Shaping a minibinder against an inhibitor I9 domain

The target, an inhibitor I9 domain-containing protein from Russulaceae: MSATGSTIPLHHSYIVVFKKSASDEVINDQAEKVNLNGGTVERKFSSTLLRGFSAEIPNTYLMTLQQSLTQDDSQIDYIEPDSTVTTQMT

The starting design, an 89-residue helical minibinder: PSRAEKVRDVIRIFRAIDREWRKMGMSPAELRARYLRDRRDLREILSEEFSGADVERFLRFFREQYETFLRNGRFSEAALRAFEREMSQ

Backbone model:
């Protein structure tokens, strides 16, 4: 019988969404950086309505990515939790 | 990709649209124009992956979420989750 305990995972699944101006190379480079920094890229998206990838991203690297979003030249539009791993914290 | 994975990707697209619409702060007239444009793009994407009957179901749901957005300023999270389950079967 598995114990039911509330634990916050070290990794959460996220969707990283890029600006329309971002090239496929930029998206692929960022996906590789996620892999190199302890994450796992799960799926890539290249549609006109959604460009980016889903990935498990360690919390420490996620903070780094979110800080980079404050720069005007950032190619990432936003990062948000994937719906399958969303934990509601009030 | 499995049907469930293709459906999950469409739900991700819906969430991206919802976020974009909220960020833009559009008037109702601007939102209607944007809805029609995004619906056209969505139809093209869906037609590559799903049957015509399923495409119609996704587009009907999208219209419902557009109407919800007019009323509430965002898509319904509960509706998105329920629809994902329905379409993944």
């Amino acid at each position: 019988m598995s114990a039911t305990g509330s634990t916050i995972p070290l990794h959460h699944s996220y969707i990283v969404v890029f600006k329309k101006s971002a090239s496929d190379e930029v998206i692929n480079d960022q996906a590789e950086k996620v892999n190199l920094n302890g994450g796992t890229v799960e799926r890539k998206f290249s549609s006109t309505l959604l460009r980016g990838f889903s990935a498990e991203i360690p919390n420490t690297y996620l903070m780094t990515l979110q800080q980079s979003l404050t720069q005007d030249d950032s190619q990432i539009d936003y990062i948000e939790p994937d719906s399958t791993v969303t934990t509601q914290m009030t | 990709p499995s049907r469930a994975e293709k459906v999950r990707d469409v739900i991700r697209i819906f969430r991206a649209i919802d976020r974009e619409w909220r960020k833009m702060g559009m008037s109702p007239a601007e939102l209607r124009a944007r809805y029609l444009r995004d619906r056209r793009d969505l139809r093209e994407i869906l037609s590559e992956e799903f049957s015509g009957a399923d495409v119609e179901r996704f587009l009907r749901f999208f219209r419902e979420q557009y109407e919800t957005f007019l009323r509430n300023g965002r898509f319904s999270e509960a509706a998105l989750r329920a629809f994902e389950r329905e379409m993944s079967q």

The site combines strands and loops. Binder helix 1 lies against hydrophobic target residues I15, F45, L49 and L50, while binder D9, R12, R19 and K23 form salt bridges with target R43, D82, E80 and D77, respectively. From helix 2, binder D38, D41, L42 and I45 gather around target L49. All structures and binding effects here are predictions from scoring modelled interfaces, not measurements.

Trial 1 makes R19H and K23R in helix 1, and is predicted to be beneficial. Histidine keeps the contact with target Y78 but gives up the E80 salt bridge, while arginine preserves the bridge to target D77. The contacts do not explain the gain. Both mutations carry forward.

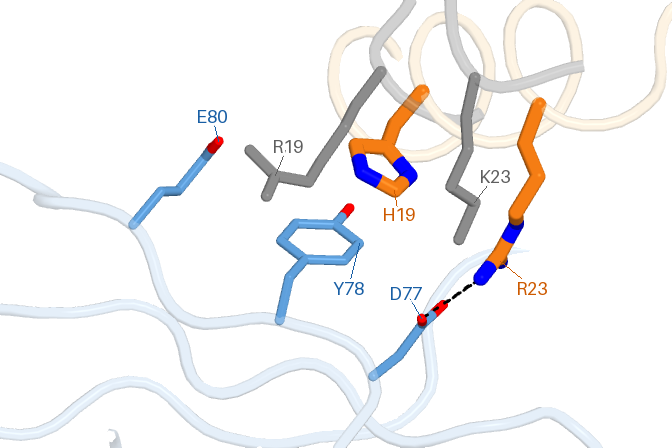
R19H and K23R near target D77, Y78 and E80, with old side chains gray, new ones orange and target residues blue. Dashes in these pictures mark polar contacts in a single prediction; the description keeps to bonds found in a majority of the models.

Trial 2, with D9V, R12L and R23H, is far inferior by the score to the best design so far. No reliable binding arrangement emerges. All three original residues form salt bridges, so losing complementary charge is a plausible cause.

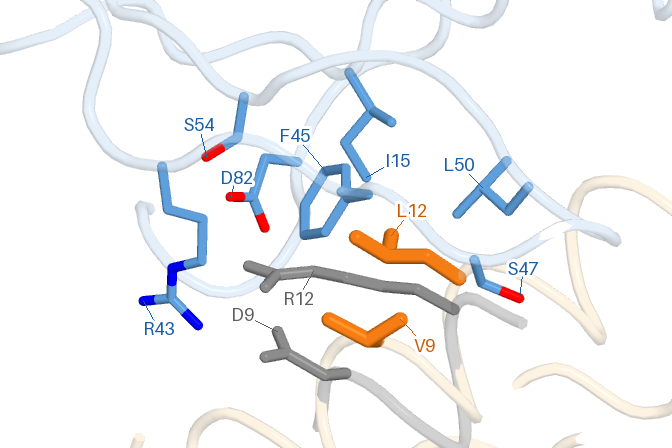
R12L and D9V near target R43, F45 and D82.

In trial 3, R12L, E20D and D38G are predicted to be strongly deleterious. The model cannot place the binder confidently. Leucine cannot pair with target D82, and glycine removes a side chain that rests on target L49; either could matter.

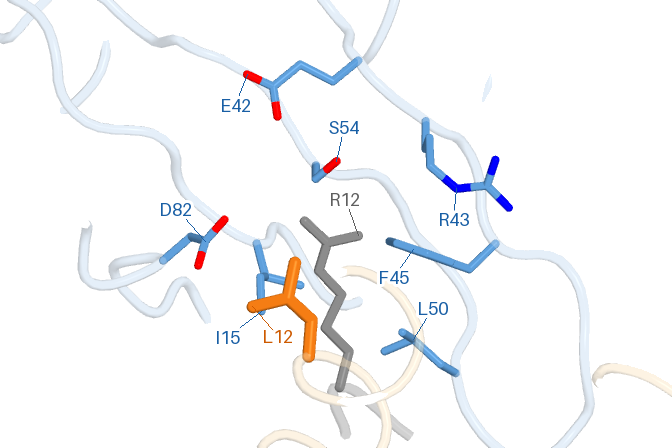
R12L near target I15, F45 and D82.

Trial 4 combines A16K, L42I and I45L, and is much inferior by the score. The complex becomes uncertain. Binder A16 grazes target L49, L50 and Y78, where lysine may be too bulky, but the helix 2 mutations also reshape side chains touching L49.

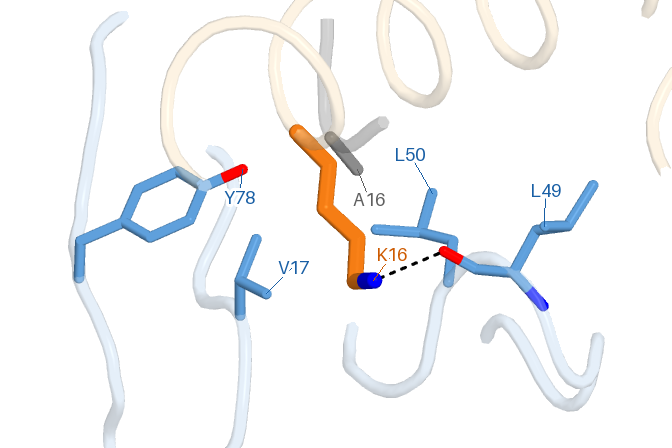
A16K near target L49, L50 and Y78.

Trial 5 tests R15Y alone, which is predicted to be strongly beneficial. Arginine only brushes target E80, whereas tyrosine lies against target S83 and T84. Binder R8 and I11 also gain contacts with T84. The ring probably gives this loop a broad surface to settle against. Y15 is kept.

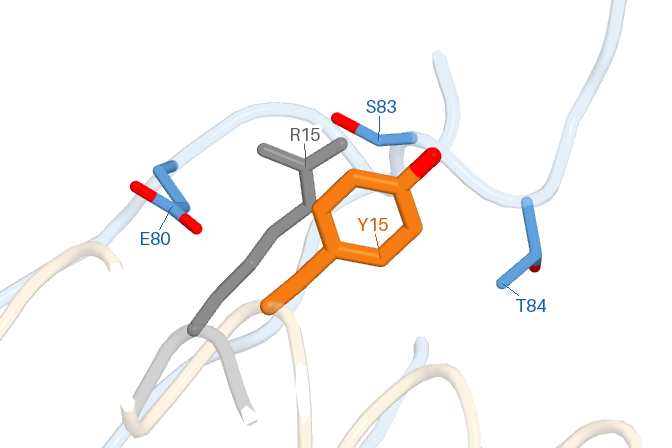
R15Y near target E80, S83 and T84.

Trial 6 introduces S2T, K6L and E84Q, and is superior by the score. Binder positions 2 and 6 have no lasting target contact before or after. In helix 4, E84 hardly reaches target T84, but Q84 packs against it and hydrogen bonds to its backbone. An amide, unlike a carboxylate, can donate a hydrogen bond, which may help, though its effect is not isolated. All three join the best design so far.

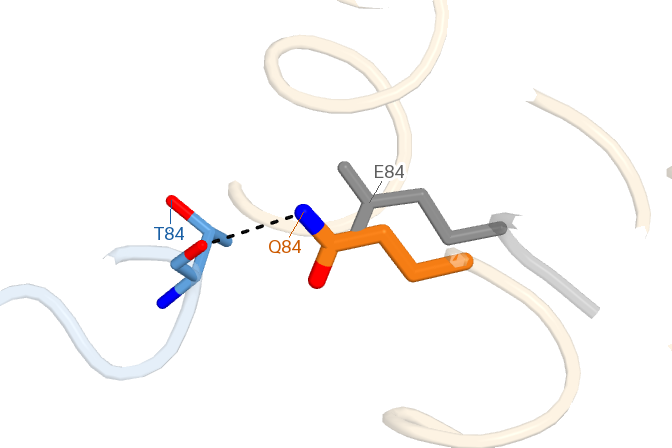
E84Q beside target T84.

For trial 7, R8L, A16E and E77D are predicted to be highly deleterious. No dependable complex results. Leucine cannot maintain binder R8's salt bridge to target E42, and glutamate brings charge to where alanine meets hydrophobic target L50. Binder E77 only skims target S83, so it seems a less likely cause.

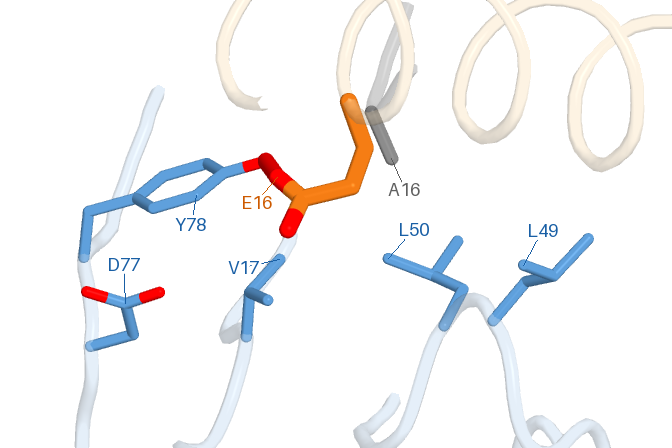
A16E near target L49, L50 and Y78.

Trial 8 pairs D9F with Y15H and is far inferior by the score. The binder's placement is unresolved. Phenylalanine cannot form a salt bridge with target R43, and histidine offers target S83 and T84 a smaller ring; their effects cannot be separated.

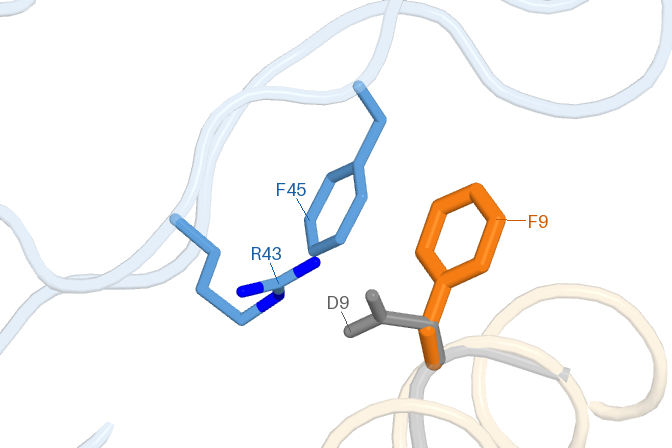
D9F near target R43 and F45, with the variant laid onto the earlier design's pose.

In trial 9, D38L alone is predicted to be strongly deleterious. Aspartate packs against target L49, yet leucine scarcely reaches it, and binder I45 loses target S47. Helix 2 may sit less well: a hydrophobic neighbour does not guarantee that a hydrophobic replacement fits.

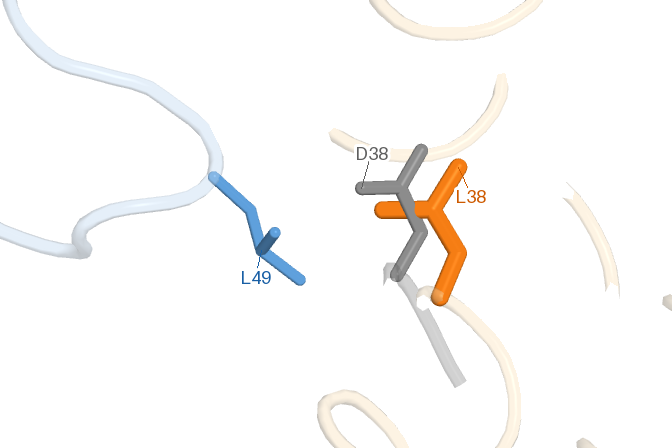
D38L beside target L49.

Trial 10, with V7I, Y15R and R23K, is inferior by the score. Binder position 7 stays clear of the target, and lysine retains the bridge to target D77. Arginine trades the ring's packing for a hydrogen bond to target S83, while binder I17 gains target L49. Given trial 5, losing tyrosine is the likeliest cost.

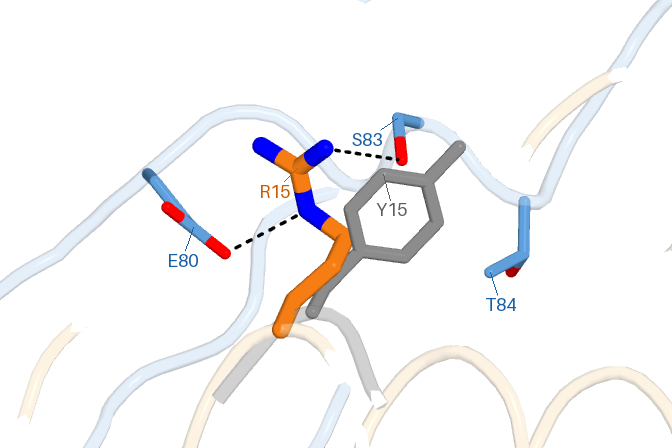
Y15R near target E80, S83 and T84.

Trial 11 makes A16N, R23H and R81Y, with a strongly deleterious prediction. Asparagine keeps target L50 and hydrogen bonds to target Y78, and binder E5 gains a bridge to target R43. However, the bridge to target D77 and binder R81's hydrogen bond to the target S83 backbone disappear, and binder D9, R12 and I13 lose contacts. These losses apparently outweigh the gains.

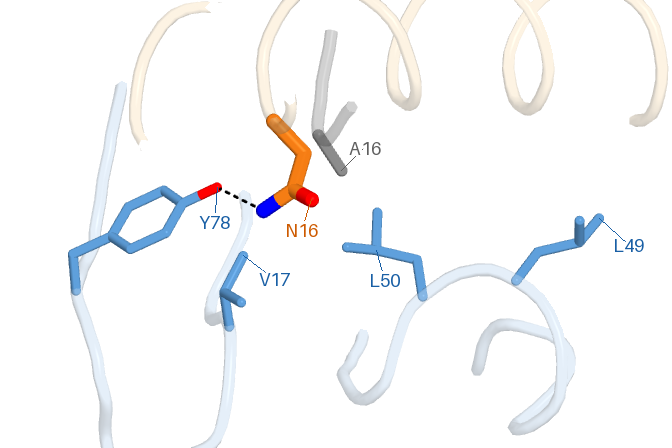
A16N near target L49, L50 and Y78.

In trial 12, I13F, Y15F and D38A together are much inferior by the score. Binder F15 still covers target S83 and T84, and binder H19 gains a hydrogen bond to target E80. But F13 loses target L49 and only grazes L50, A38 loses L49, and binder I45 leaves target S47. Poorer packing on this loop may be responsible.

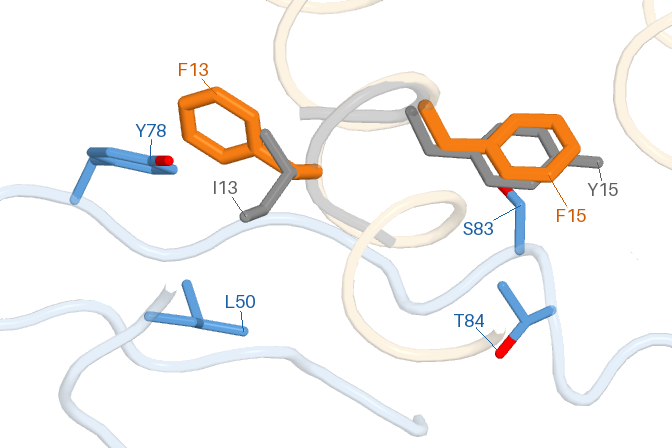
Y15F and I13F near target L50, S83 and T84, with the old binder laid onto the new pose.

Trial 13 brings I11R, R12H and R81E, predicted to be highly deleterious. Histidine still touches target I15, F45 and D82 but lacks arginine's salt bridges to E42 and D82. Binder positions 11 and 81 disengage and the binder shifts, costing Y15 its packing and Q84 its hydrogen bond. A new hydrogen bond from binder D41 to target T48 apparently cannot compensate.

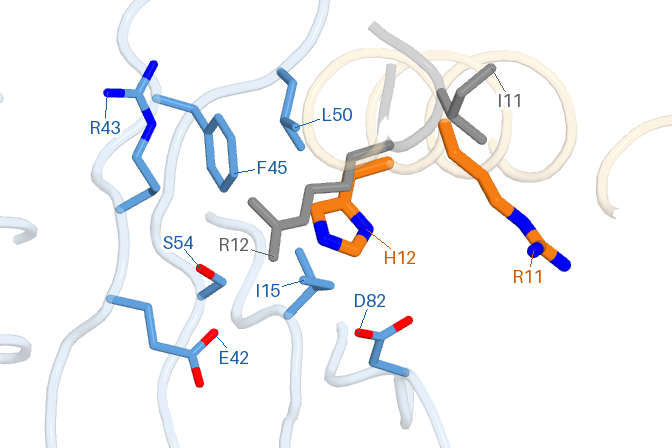
R12H and I11R near target I15, E42, F45 and D82.

Trial 14, with R12T, Y15N and H19G, is far inferior by the score. The model finds no trustworthy arrangement. Shortening these helix 1 side chains probably removes salt bridges and packing together, and glycine may also loosen the helix.

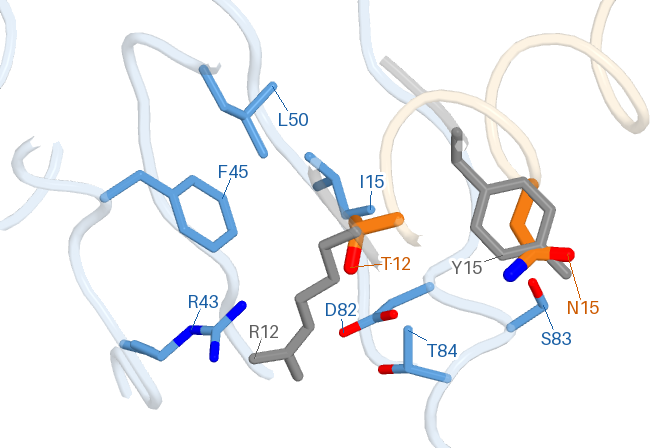
R12T and Y15N near target F45, D82, S83 and T84.

In trial 15, E77S is predicted to be neutral. Glutamate's marginal contact with target S83 disappears, suggesting that this helix 4 side chain contributes little. The best design so far retains E77.

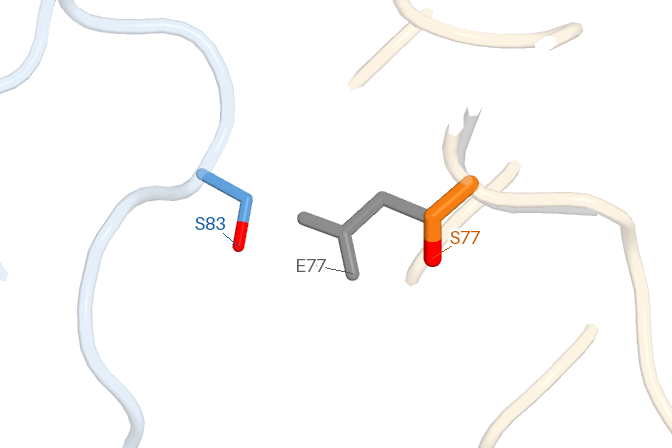
E77S beside target S83.

Trial 16 tests H19L, predicted to be strongly deleterious. Leucine keeps target Y78 and adds packing on target E80, while binder R12 gains packing on target T84. The contacts offer no clear explanation, although acidic E80 may prefer a polar neighbour such as histidine or arginine.

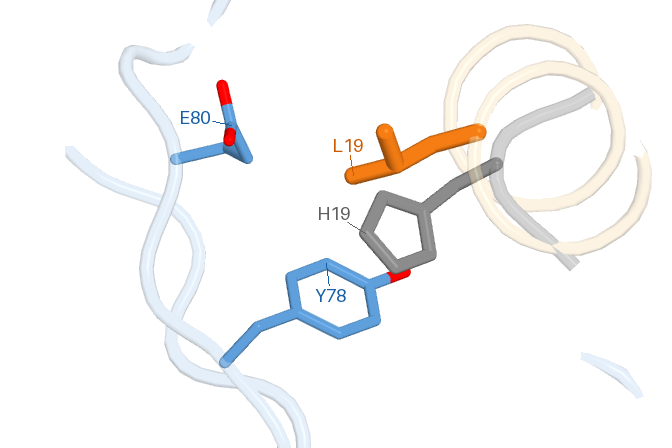
H19L near target Y78 and E80.

Trial 17 combines R12Y, R23K and Y66A, and is much inferior by the score. Tyrosine packs widely and hydrogen bonds to target D82 and T84, but forfeits the E42 and D82 salt bridges. Lysine still pairs with target D77, and binder position 66 remains off the interface. Lost charge is a plausible cause, though removing Y66 could also disturb the binder's fold.

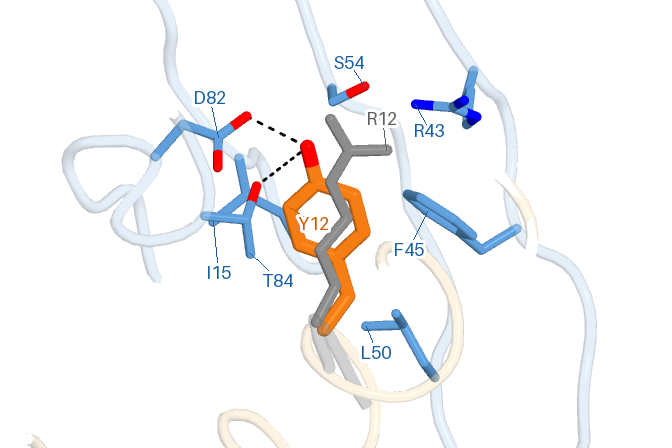
R12Y near target I15, F45, D82 and T84.

The best design overall comes from trial 6 and carries S2T, K6L, R15Y, R19H, K23R and E84Q. It is far superior to the start by the score, with a confidently predicted interface.

Its sequence: PTRAELVRDVIRIFYAIDHEWRRMGMSPAELRARYLRDRRDLREILSEEFSGADVERFLRFFREQYETFLRNGRFSEAALRAFQREMSQ

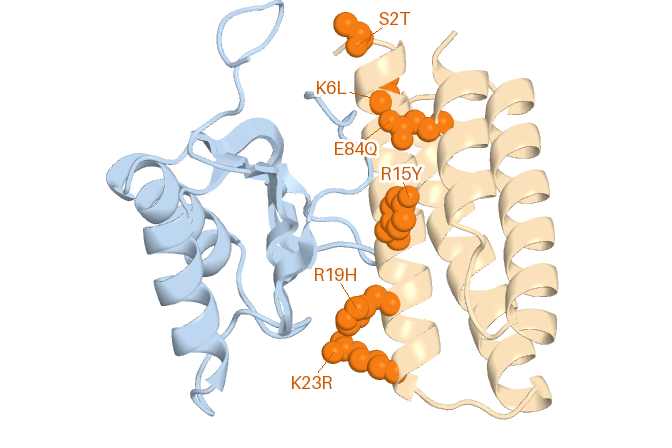
The final complex, target pale blue and binder pale orange, with side chains that differ from the start as orange spheres.

The predictions favor a binder whose helix 1 combines matched charges with close packing. Binder R12 lies over target I15 and F45 and pairs with E42 and D82; every variant replacing it fares much worse, though always with other mutations present. Binder R8, D9 and a long basic residue at position 23 complement target E42, R43 and D77, respectively.

On the target's S83 and T84 loop, the predictions favor tyrosine at binder position 15, the clearest single gain, supported by I11 and by backbone hydrogen bonds from R81 and Q84. Around target L49 and L50, they favor keeping binder I13, small A16 and the helix 2 set of D38, D41, L42 and I45. Beside target Y78, they favor histidine at binder position 19.

They argue against leucine at binder positions 19 and 38 and, less directly, against enlarging positions 13 and 16 or trading salt bridges for extra packing.